Interviewer: The target is a DUF3168 domain-containing protein from Actinomyces sp., with this sequence: MNAITQTRKLVQSRLREAELRAVDYEPDRLSTPQVVIGAGSPYLQQGETFSTDTLNLRLVCIAQNGPDYQVQRDIDEMIIKVTDVLAGIPQVQTYQVNAPMTLVAENFTAPAVEITTTITIERT

The starting antibody Fv has a heavy chain (HC) and a light chain (LC), each numbered sequentially: VH: EVQLLESGPGLVKPSQTLSLTCTVSGGSVSIGGYLWSWIRQHPGKGLEWIGYISHSGRTHYNPSLKSRVAMSVDTSKNQFSLTLSSVTAADTAVYYCAREHSLEFGDNIWGQGTLVTVSS VL: DIQMTQSPSSLSASVGDRVTIACRASQSVFYSLNWYQQKPGKAPKLLIYAVSNLQSGVPSRFSGSGSGTDFTLTISSVRPEDFATYFCQQIRKRPFTFGQGTKVDIK

Folding the sequences together gives this model.
């Protein structure tokens, strides 16, 4: 299993331990509430050392629909949980929480927030 | 680079069916995660969302048009299409096709539009 | 359906002016609000998605704000290429609905 796949699975496992429904992106299987693990842009960059690279991931936190106050509360709770998980992963360099936005799936729309993260990986 | 181009007749008689096709180049209608939309703009009025279709053929239509509208995807021709039955002069508009992505927020591409006039 | 009402319907501005366009929804759309620019004879072009996120290639003089029912598009210092019609759109609920548009003309 390559270093990118290992890192994505690590992030997914830690989010699941925090009781978040974390999944890899599958366009036909989106649901709410959910944390979707996607590729960042740029996805992979050369690291600071010869043997390391930088992996960028997008974590799209999709909230359940409801009244604005509940949606805002739920998004804020997801933000705290996800960022706490990322802060506990030593390979994570940084993360950023972007402004709320809308996800339009084929059968629903839902409020969402994107958290981008930069992770050091070692090549083997 | 992905581009969308509308095609179809510019003039349609009342009570007939309007048929439009959007041809996609530089991309594929069969890729999941995209919504393939039709929007129209009436002369002197605002924009009206008609509906969208996914790569799997799943559709959602504006309820105001649902009884008259149908959409389809033709993956072999890399096209998606709109039909609107029983047209009247009120259906005269510029018709746009568009592509939107469910997860890549801001990934939004429009065709140039095609004018359809409904007239005797 | 969620009605989207823009104000003003039109305005005149000189190059360098600050331009502000309001959009109001008939019920809350949370942050599910886009802004489009349309020049004569052209398709609408997405400027801002989810209230405040600038589309790639959109100049930083454009900004958006608001939440719920009240939203604003601002051009901090209008340029000749900004004279166009602007539309808001909600995507909270189908059918996705647009405002009637605001035409920005040169003074």
């Amino acid at each position: 299993m390559n270093a990118i796949t290992q890192t994505r699975k690590l992030v997914q496992s830690r989010l699941r331990e925090a009781e978040l429904r974390a999944v890899d992106y599958e366009p036909d299987r989106l649901s709410t509430p959910q944390v979707v693990i996607g590729a960042g842009s740029p996805y992979l960059q050369q690291g600071e050392t010869f043997s390391t690279d930088t992996l960028n991931l997008r974590l799209v936190c999709i909230a359940q629909n409801g009244p604005d106050y509940q949606v805002q509360r739920d998004i804020d709770e997801m933000i705290i949980k996800v960022t706490d998980v990322l802060a506990g992963i030593p390979q994570v360099q940084t993360y950023q929480v972007n402004a709320p936005m809308t996800l339009v799936a084929e059968n629903f729309t839902a409020p969402a927030v994107e958290i981008t993260t930069t992770i050091t990986i070692e090549r083997t | 680079e992905v581009q969308l181009l509308e095609s179809g007749p510019g003039l349609v008689k009342p009570s007939q069916t309007l048929s439009l096709t959007c041809t996609v180049s530089g991309g594929s209608v069969s890729i999941g995660g995209y919504l393939w939309s039709w929007i129209r703009q009436h002369p002197g009025k605002g924009l009206e969302w008609i509906g969208y279709i996914s790569h799997s053929g799943r559709t959602h239509y504006n309820p105001s048009l649902k009884s008259r509208v149908a959409m389809s995807v033709d993956t072999s021709k890399n096209q998606f299409s709109l039909t609107l039955s029983s047209v009247t002069a009120a259906d005269t508009a510029v018709y746009y096709c568009a592509r939107e992505h469910s997860l890549e927020f801001g990934d939004n591409i429009w065709g140039q539009g095609t004018l359809v006039t409904v007239s005797s | 359906d969620i009605q989207m009402t823009q104000s003003p319907s039109s305005l005149s501005a000189s190059v360098g002016d600050r331009v502000t366009i309001a959009c109001r929804a008939s019920q809350s759309v949370f942050y599910s609000l886009n802004w489009y620019q349309q020049k004569p004879g052209k398709a609408p072009k997405l400027l801002i998605y989810a209230v405040s996120n600038l589309q790639s290639g959109v100049p930083s003089r454009f900004s958006g704000s608001g939440s719920g029912t009240d939203f604003t598009l601002t051009i901090s210092s209008v340029r000749p290429e900004d004279f166009a019609t602007y539309f808001c759109q909600q995507i909270r609920k189908r059918p996705f609905t647009f405002g009637q548009g605001t035409k920005v003309d040169i003074k």

Designer: All structures and outcomes here are computed predictions, not laboratory measurements.

Interviewer: The first step puts tryptophan in place of HC Arg58, in CDR-H2. What happens?

Designer: It is predicted to be harmless but no improvement, so the starting design remains the reference, the best so far. Arginine lies against target Glu106 and Asn107 and forms a salt bridge with the glutamate. Tryptophan covers the same residues without the charge, and LC Phe30 gains contact with target Gln72. The salt bridge seems dispensable when a large side chain still covers this loop.

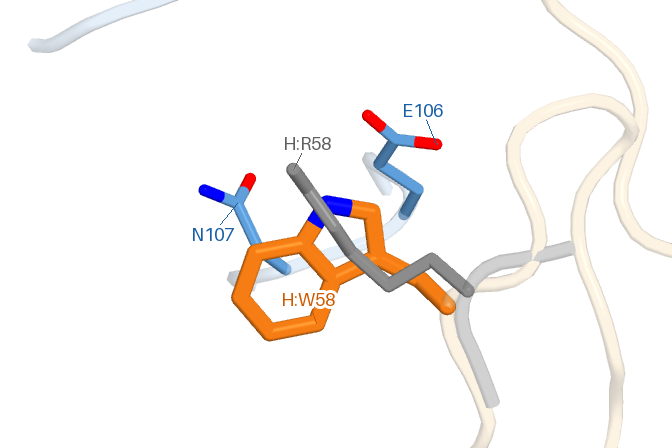
Tryptophan (orange) in place of HC Arg58 (gray), beside target Glu106 and Asn107 (blue). The close-ups each come from a single predicted structure, whose polar contacts are dashed; the description keeps to bonds found in a majority of the models.

Interviewer: What about leucine in place of HC Phe105, in CDR-H3, with lysine in place of LC Tyr31, in CDR-L1?

Designer: The pair is strongly disfavored by the calculation. In the reference, the phenylalanine rests on target Val60, Met101, Thr102 and Leu103, a largely nonpolar patch of strands, while the tyrosine meets target Pro100. The variant cannot be placed reliably. Losing either ring could matter, but their effects cannot be separated.

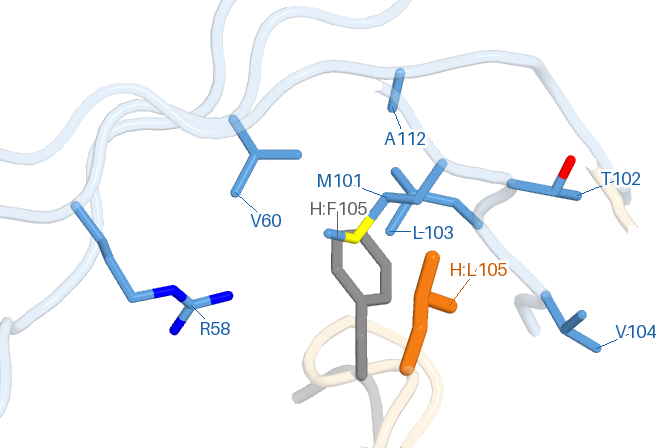
Leucine in place of HC Phe105, with target residues including Val60, Met101, Thr102 and Leu103.

Interviewer: And tyrosine in place of HC Phe105, with arginine in place of LC Tyr31?

Designer: This is expected to be a much weaker binder, again without a dependable structure. Tyrosine keeps the ring but brings a hydroxyl to the nonpolar patch, and arginine brings a charge near target Pro100. Either could be responsible.

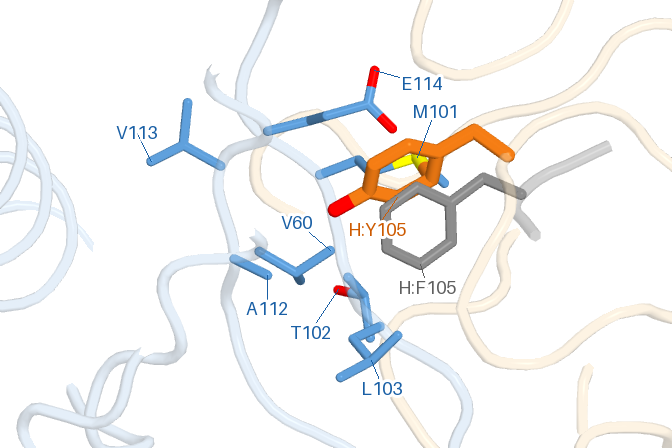
Tyrosine in place of HC Phe105, with target residues including Val60, Met101, Leu103 and Glu114.

Interviewer: Next comes lysine in place of HC Arg58, with aspartate in place of HC His101, in CDR-H3.

Designer: Together they are predicted to be very harmful. The reference has the arginine against target Glu106 and Asn107 and the histidine against target Tyr25, but the new contacts are uncertain. Since lysine keeps the charge and that position tolerates tryptophan, the aspartate is the likelier cause, though this step does not isolate it.

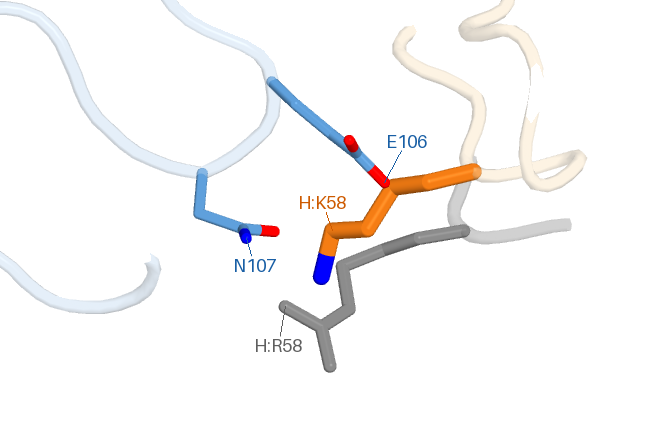
Lysine in place of HC Arg58, beside target Glu106 and Asn107.

Interviewer: How does serine in place of HC Phe105 fare, alongside lysine in place of LC Arg92, in CDR-L3?

Designer: That is a poorer predicted binder. Serine only grazes target Met101, and nearby HC Leu103 loses contact with target Val60. Lysine forms a salt bridge with target Asp68, but the arginine's hydrogen bonds to target Gly66 and Thr109 disappear. Packing around target Glu106 also thins. Both mutations give something up, so neither takes the blame alone.

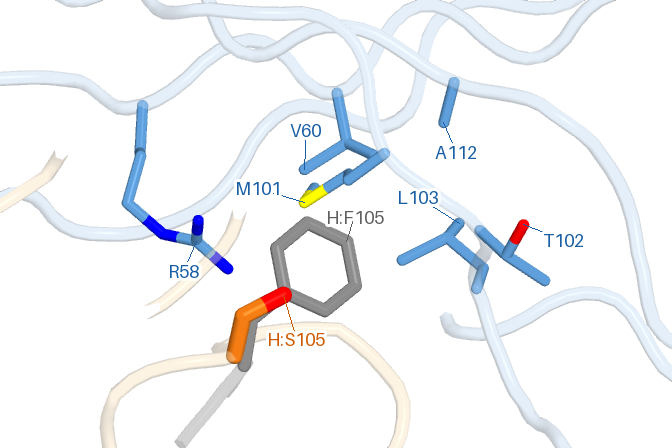
Serine in place of HC Phe105, with target residues including Val60, Met101, Thr102 and Leu103.

Interviewer: What does isoleucine in place of HC Phe105 do by itself?

Designer: It is expected to reduce affinity. Of the patch under the ring, isoleucine reaches only target Met101. HC Ser102 also loses its hydrogen bond to the backbone of target Val104, and HC Tyr52 its packing against target Glu106. Being hydrophobic is apparently not enough here: a broad, flat ring covers surface that a short, branched side chain misses.

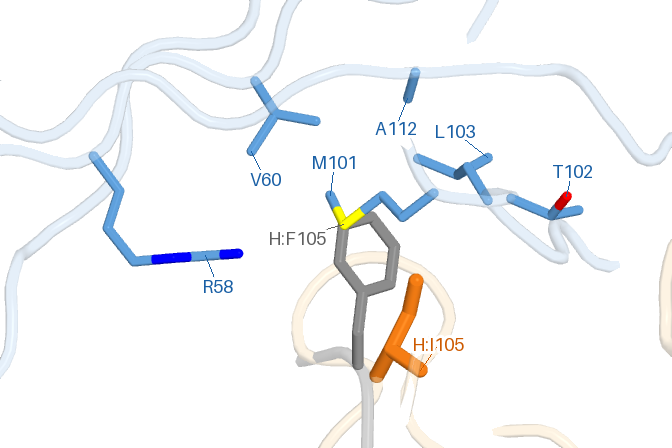
Isoleucine in place of HC Phe105, with target residues including Val60, Met101, Thr102 and Leu103.

Interviewer: Now take leucine in place of HC Ser102, in CDR-H3, and arginine in place of LC Ser32, in CDR-L1.

Designer: The calculation strongly disfavors them. The HC serine hydrogen-bonds to the backbone of target Val104, and the LC serine to target Thr102. No trustworthy arrangement emerges for the variant. Both serines sit close to the same target strand, so larger side chains may simply lack room.

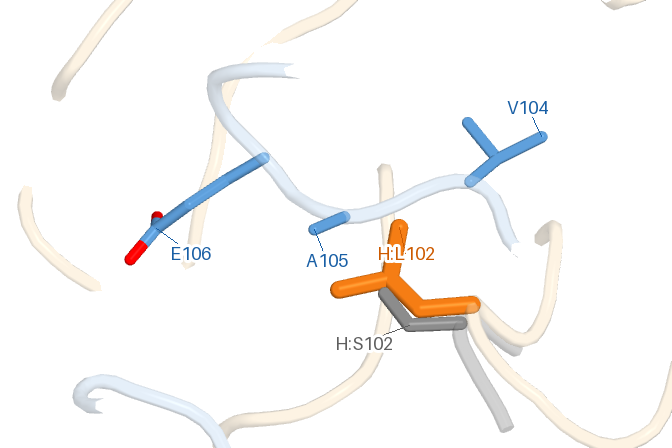
Leucine in place of HC Ser102, overlaid on the reference pose near target Val104, Ala105 and Glu106.

Interviewer: What about glycine in place of HC Leu35, in CDR-H1, with glutamine in place of LC Tyr31?

Designer: This is a far poorer predicted binder, so the reference is still the starting design. The leucine lies across target Val104, Ala105 and Glu106, and glycine has no side chain to fill that space. Glutamine also removes the ring beside target Pro100. With the variant's placement unresolved, both explanations are tentative.

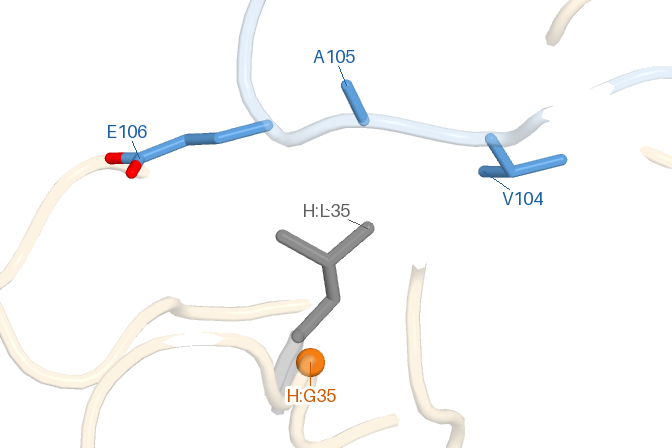
Glycine in place of HC Leu35, beside target Val104, Ala105 and Glu106.

Interviewer: Within CDR-L1, what follows from asparagine in place of LC Phe30 and glycine in place of LC Ser32?

Designer: The pair is predicted to be helpful, and it enters the reference. Phenylalanine contacts target Asp68, Val71, Ile75 and Pro111, whereas asparagine only brushes the aspartate and valine. However, glycine keeps a hydrogen bond to target Thr102 through its backbone, and LC Tyr31 gains contact with target Met101 and Pro111. Glycine may let the loop settle differently, but neither mutation can be credited alone.

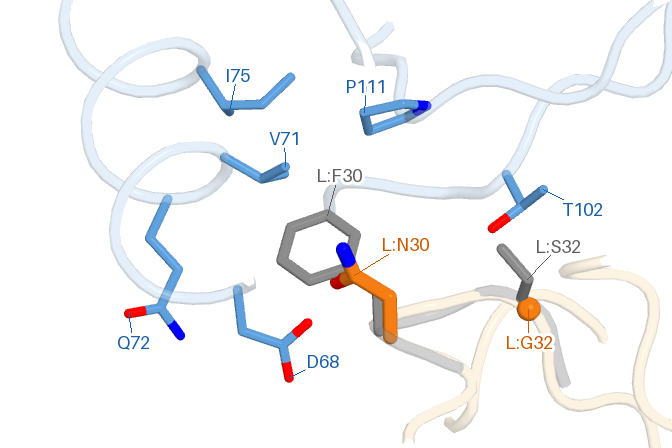
Asparagine in place of LC Phe30 and glycine in place of LC Ser32, with target residues including Asp68, Val71, Thr102 and Pro111.

Interviewer: From there, what about alanine in place of LC Tyr31 and serine in place of LC Gly32?

Designer: That is expected to be a weaker binder. Alanine only skims target Ala99, Pro100 and Met101, giving up the tyrosine's packing, while serine hydrogen-bonds to target Thr102. Heavy-chain contacts shift too: some appear, but hydrogen bonds to target Arg58, Asn107 and the Glu106 backbone go. Alanine may be too small, or the glycine may be missed.

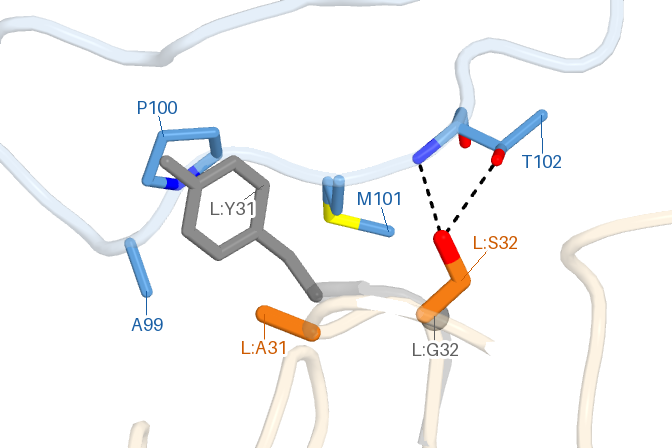
Alanine in place of LC Tyr31 and serine in place of LC Gly32, with the old binder overlaid on the new pose near target Ala99, Pro100, Met101 and Thr102.

Interviewer: And valine in place of LC Tyr31, alone?

Designer: It is favored by the calculation and is carried forward. Valine retains contact with target Pro100 and Met101, though not Pro111. LC Arg92 trades a salt bridge with target Asp68 for a hydrogen bond to target Asn65. A compact hydrophobic side chain seems to suit the proline and methionine, with no need for a ring.

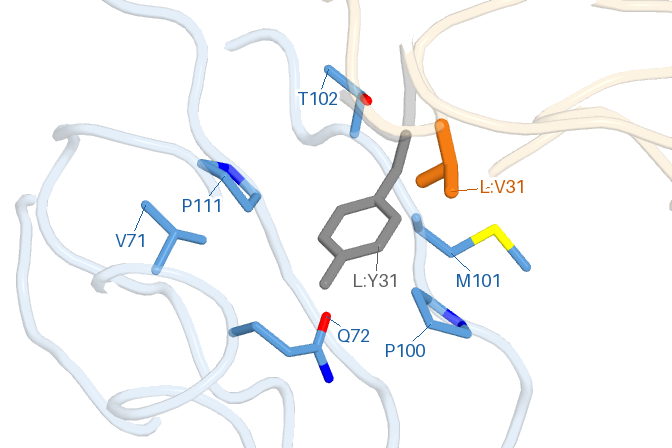
Valine in place of LC Tyr31, with target residues including Pro100, Met101 and Pro111.

Interviewer: Next is asparagine in place of LC Ser28, also in CDR-L1.

Designer: It is expected to reduce affinity sharply. Both residues hydrogen-bond to Asp68 on a target helix, so the local contacts do not explain the drop. Farther away, HC His55 and HC His60 lose hydrogen bonds to target Asp28 and Asn107, respectively. The longer side chain might nudge the whole antibody.

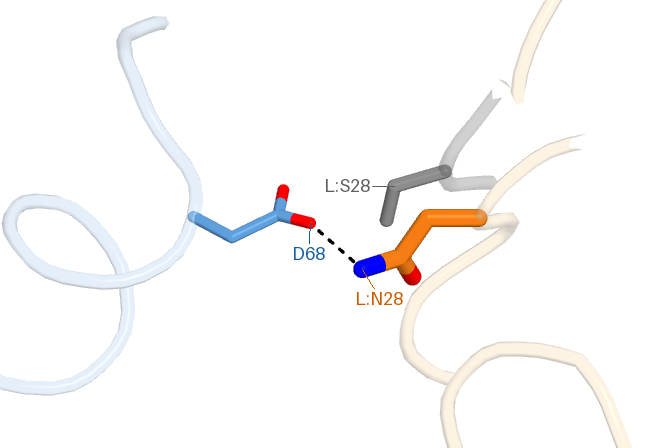
Asparagine in place of LC Ser28, beside target Asp68.

Interviewer: What does aspartate in place of HC His101 do on its own?

Designer: It is predicted to be very harmful. Histidine makes only glancing contact with target Tyr25 in this reference, and the variant has no reliable placement, so contacts explain little. A negative charge may be unwelcome here, or may disturb CDR-H3. The result supports suspecting aspartate in the earlier pair.

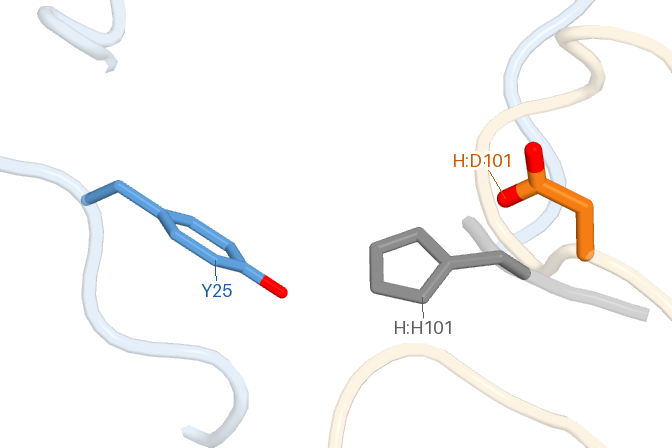
Aspartate in place of HC His101, overlaid on the reference pose beside target Tyr25.

Interviewer: And alanine in place of LC Ser28?

Designer: This is expected to be a much weaker binder. Alanine lacks the hydroxyl for hydrogen bonding to target Asp68, and the modelled complex becomes uncertain. Taken with the asparagine result, this suggests that both serine's small size and its polarity matter.

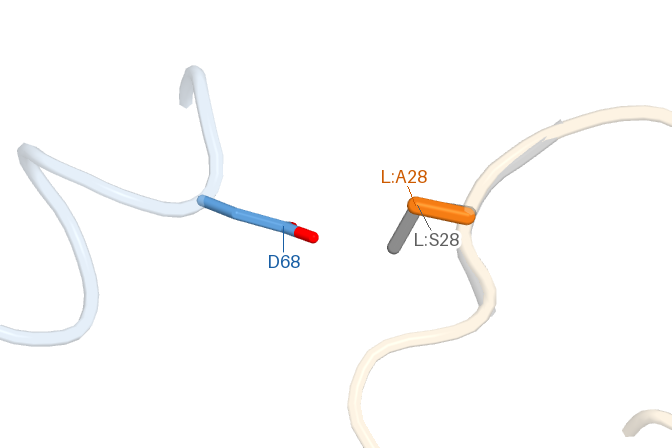
Alanine in place of LC Ser28, overlaid on the reference pose beside target Asp68.

Interviewer: In CDR-L3, what about glycine in place of LC Ile91 and arginine in place of LC Lys93?

Designer: They are strongly disfavored by the calculation. Isoleucine sits against target Thr102 and Val104, which glycine scarcely reaches. Arginine, like lysine, only brushes target Thr109. Elsewhere, HC Arg58 swaps its salt bridge with target Glu106 for a hydrogen bond to target Asn107, and HC His60 loses its bond to that asparagine. A gap left by isoleucine is a plausible but unproven cause.

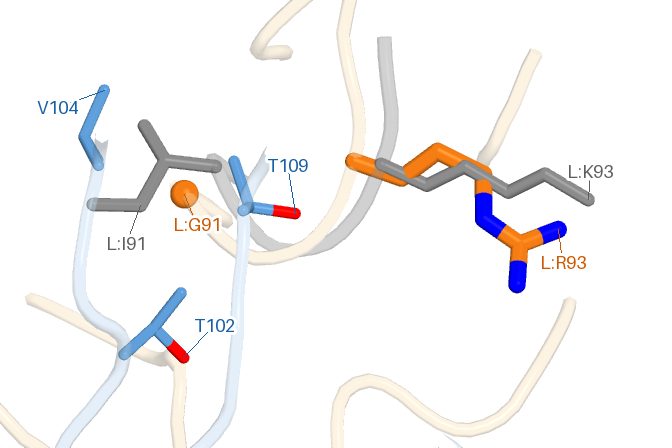
Glycine in place of LC Ile91 and arginine in place of LC Lys93, beside target Thr102, Val104 and Thr109.

Interviewer: What about arginine in place of HC His55, in CDR-H2, with phenylalanine in place of LC Asn30?

Designer: The pair is expected to enhance affinity and joins the reference. Arginine turns a hydrogen bond with target Asp28 into a salt bridge. Where asparagine only grazes target Asp68, the restored ring spans target Asp68, Val71, Ile75, Pro100 and Pro111. The heavy chain gains further contacts with target Tyr25, Pro27 and Asp28, while the antibody loses some with target Asn65, Met101 and Leu103. Charge pairing and nonpolar burial may both contribute, but their shares are unknown.

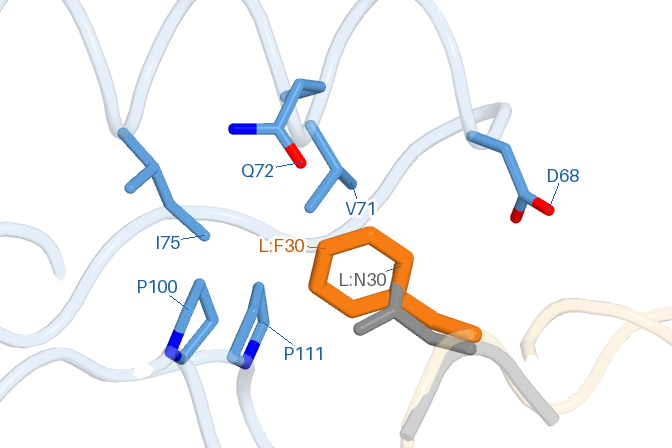
Phenylalanine in place of LC Asn30, beside target Asp68, Val71, Gln72, Ile75, Pro100 and Pro111.

Interviewer: Which design comes out best overall?

Designer: That one, a far better predicted binder than the start. It carries arginine in place of HC His55, valine in place of LC Tyr31 and glycine in place of LC Ser32, with LC Phe30 back as it begins.

Its sequence is: VH: EVQLLESGPGLVKPSQTLSLTCTVSGGSVSIGGYLWSWIRQHPGKGLEWIGYISRSGRTHYNPSLKSRVAMSVDTSKNQFSLTLSSVTAADTAVYYCAREHSLEFGDNIWGQGTLVTVSS VL: DIQMTQSPSSLSASVGDRVTIACRASQSVFVGLNWYQQKPGKAPKLLIYAVSNLQSGVPSRFSGSGSGTDFTLTISSVRPEDFATYFCQQIRKRPFTFGQGTKVDIK

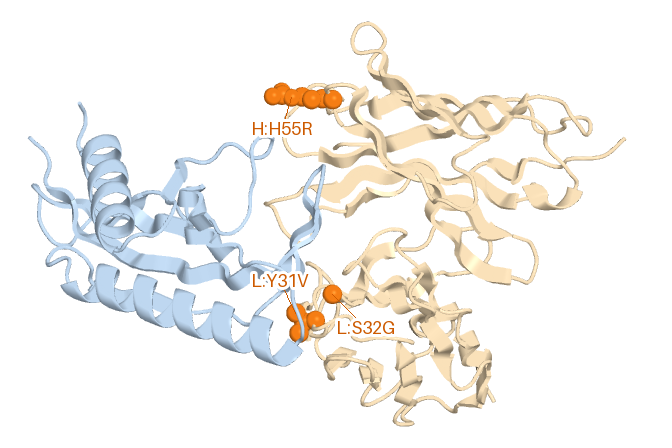
The whole final complex, with the target pale blue, the binder pale orange and side chains that differ from the start as orange spheres.

Interviewer: So what does this target want from a binder?

Designer: The predictions favor hydrophobic cover over the target's strands, around Val60 and Met101 through Val104. HC Phe105 supplies a flat ring there, supported by HC Leu35, HC Leu103, LC Ile91 and LC Phe96. In CDR-L1, they favor a small hydrogen-bonding LC Ser28 at target Asp68 and a compact LC Val31 at target Pro100 and Met101. The best design also sets LC Phe30 against the target helix, LC Gly32 close to target Thr102, and a positive HC Arg55 opposite target Asp28, though support for each comes from paired mutations. Polar CDR-H2 residues engage target Glu106 and Asn107, where HC position 58 accepts arginine or tryptophan.

The clearest things to avoid, by prediction, are aspartate at HC 101, asparagine or alanine at LC 28, and isoleucine at HC 105. Paired mutations also caution, less firmly, against bulky residues at HC 102 and LC 32, positive charge at LC 31, and glycine at HC 35 or LC 91.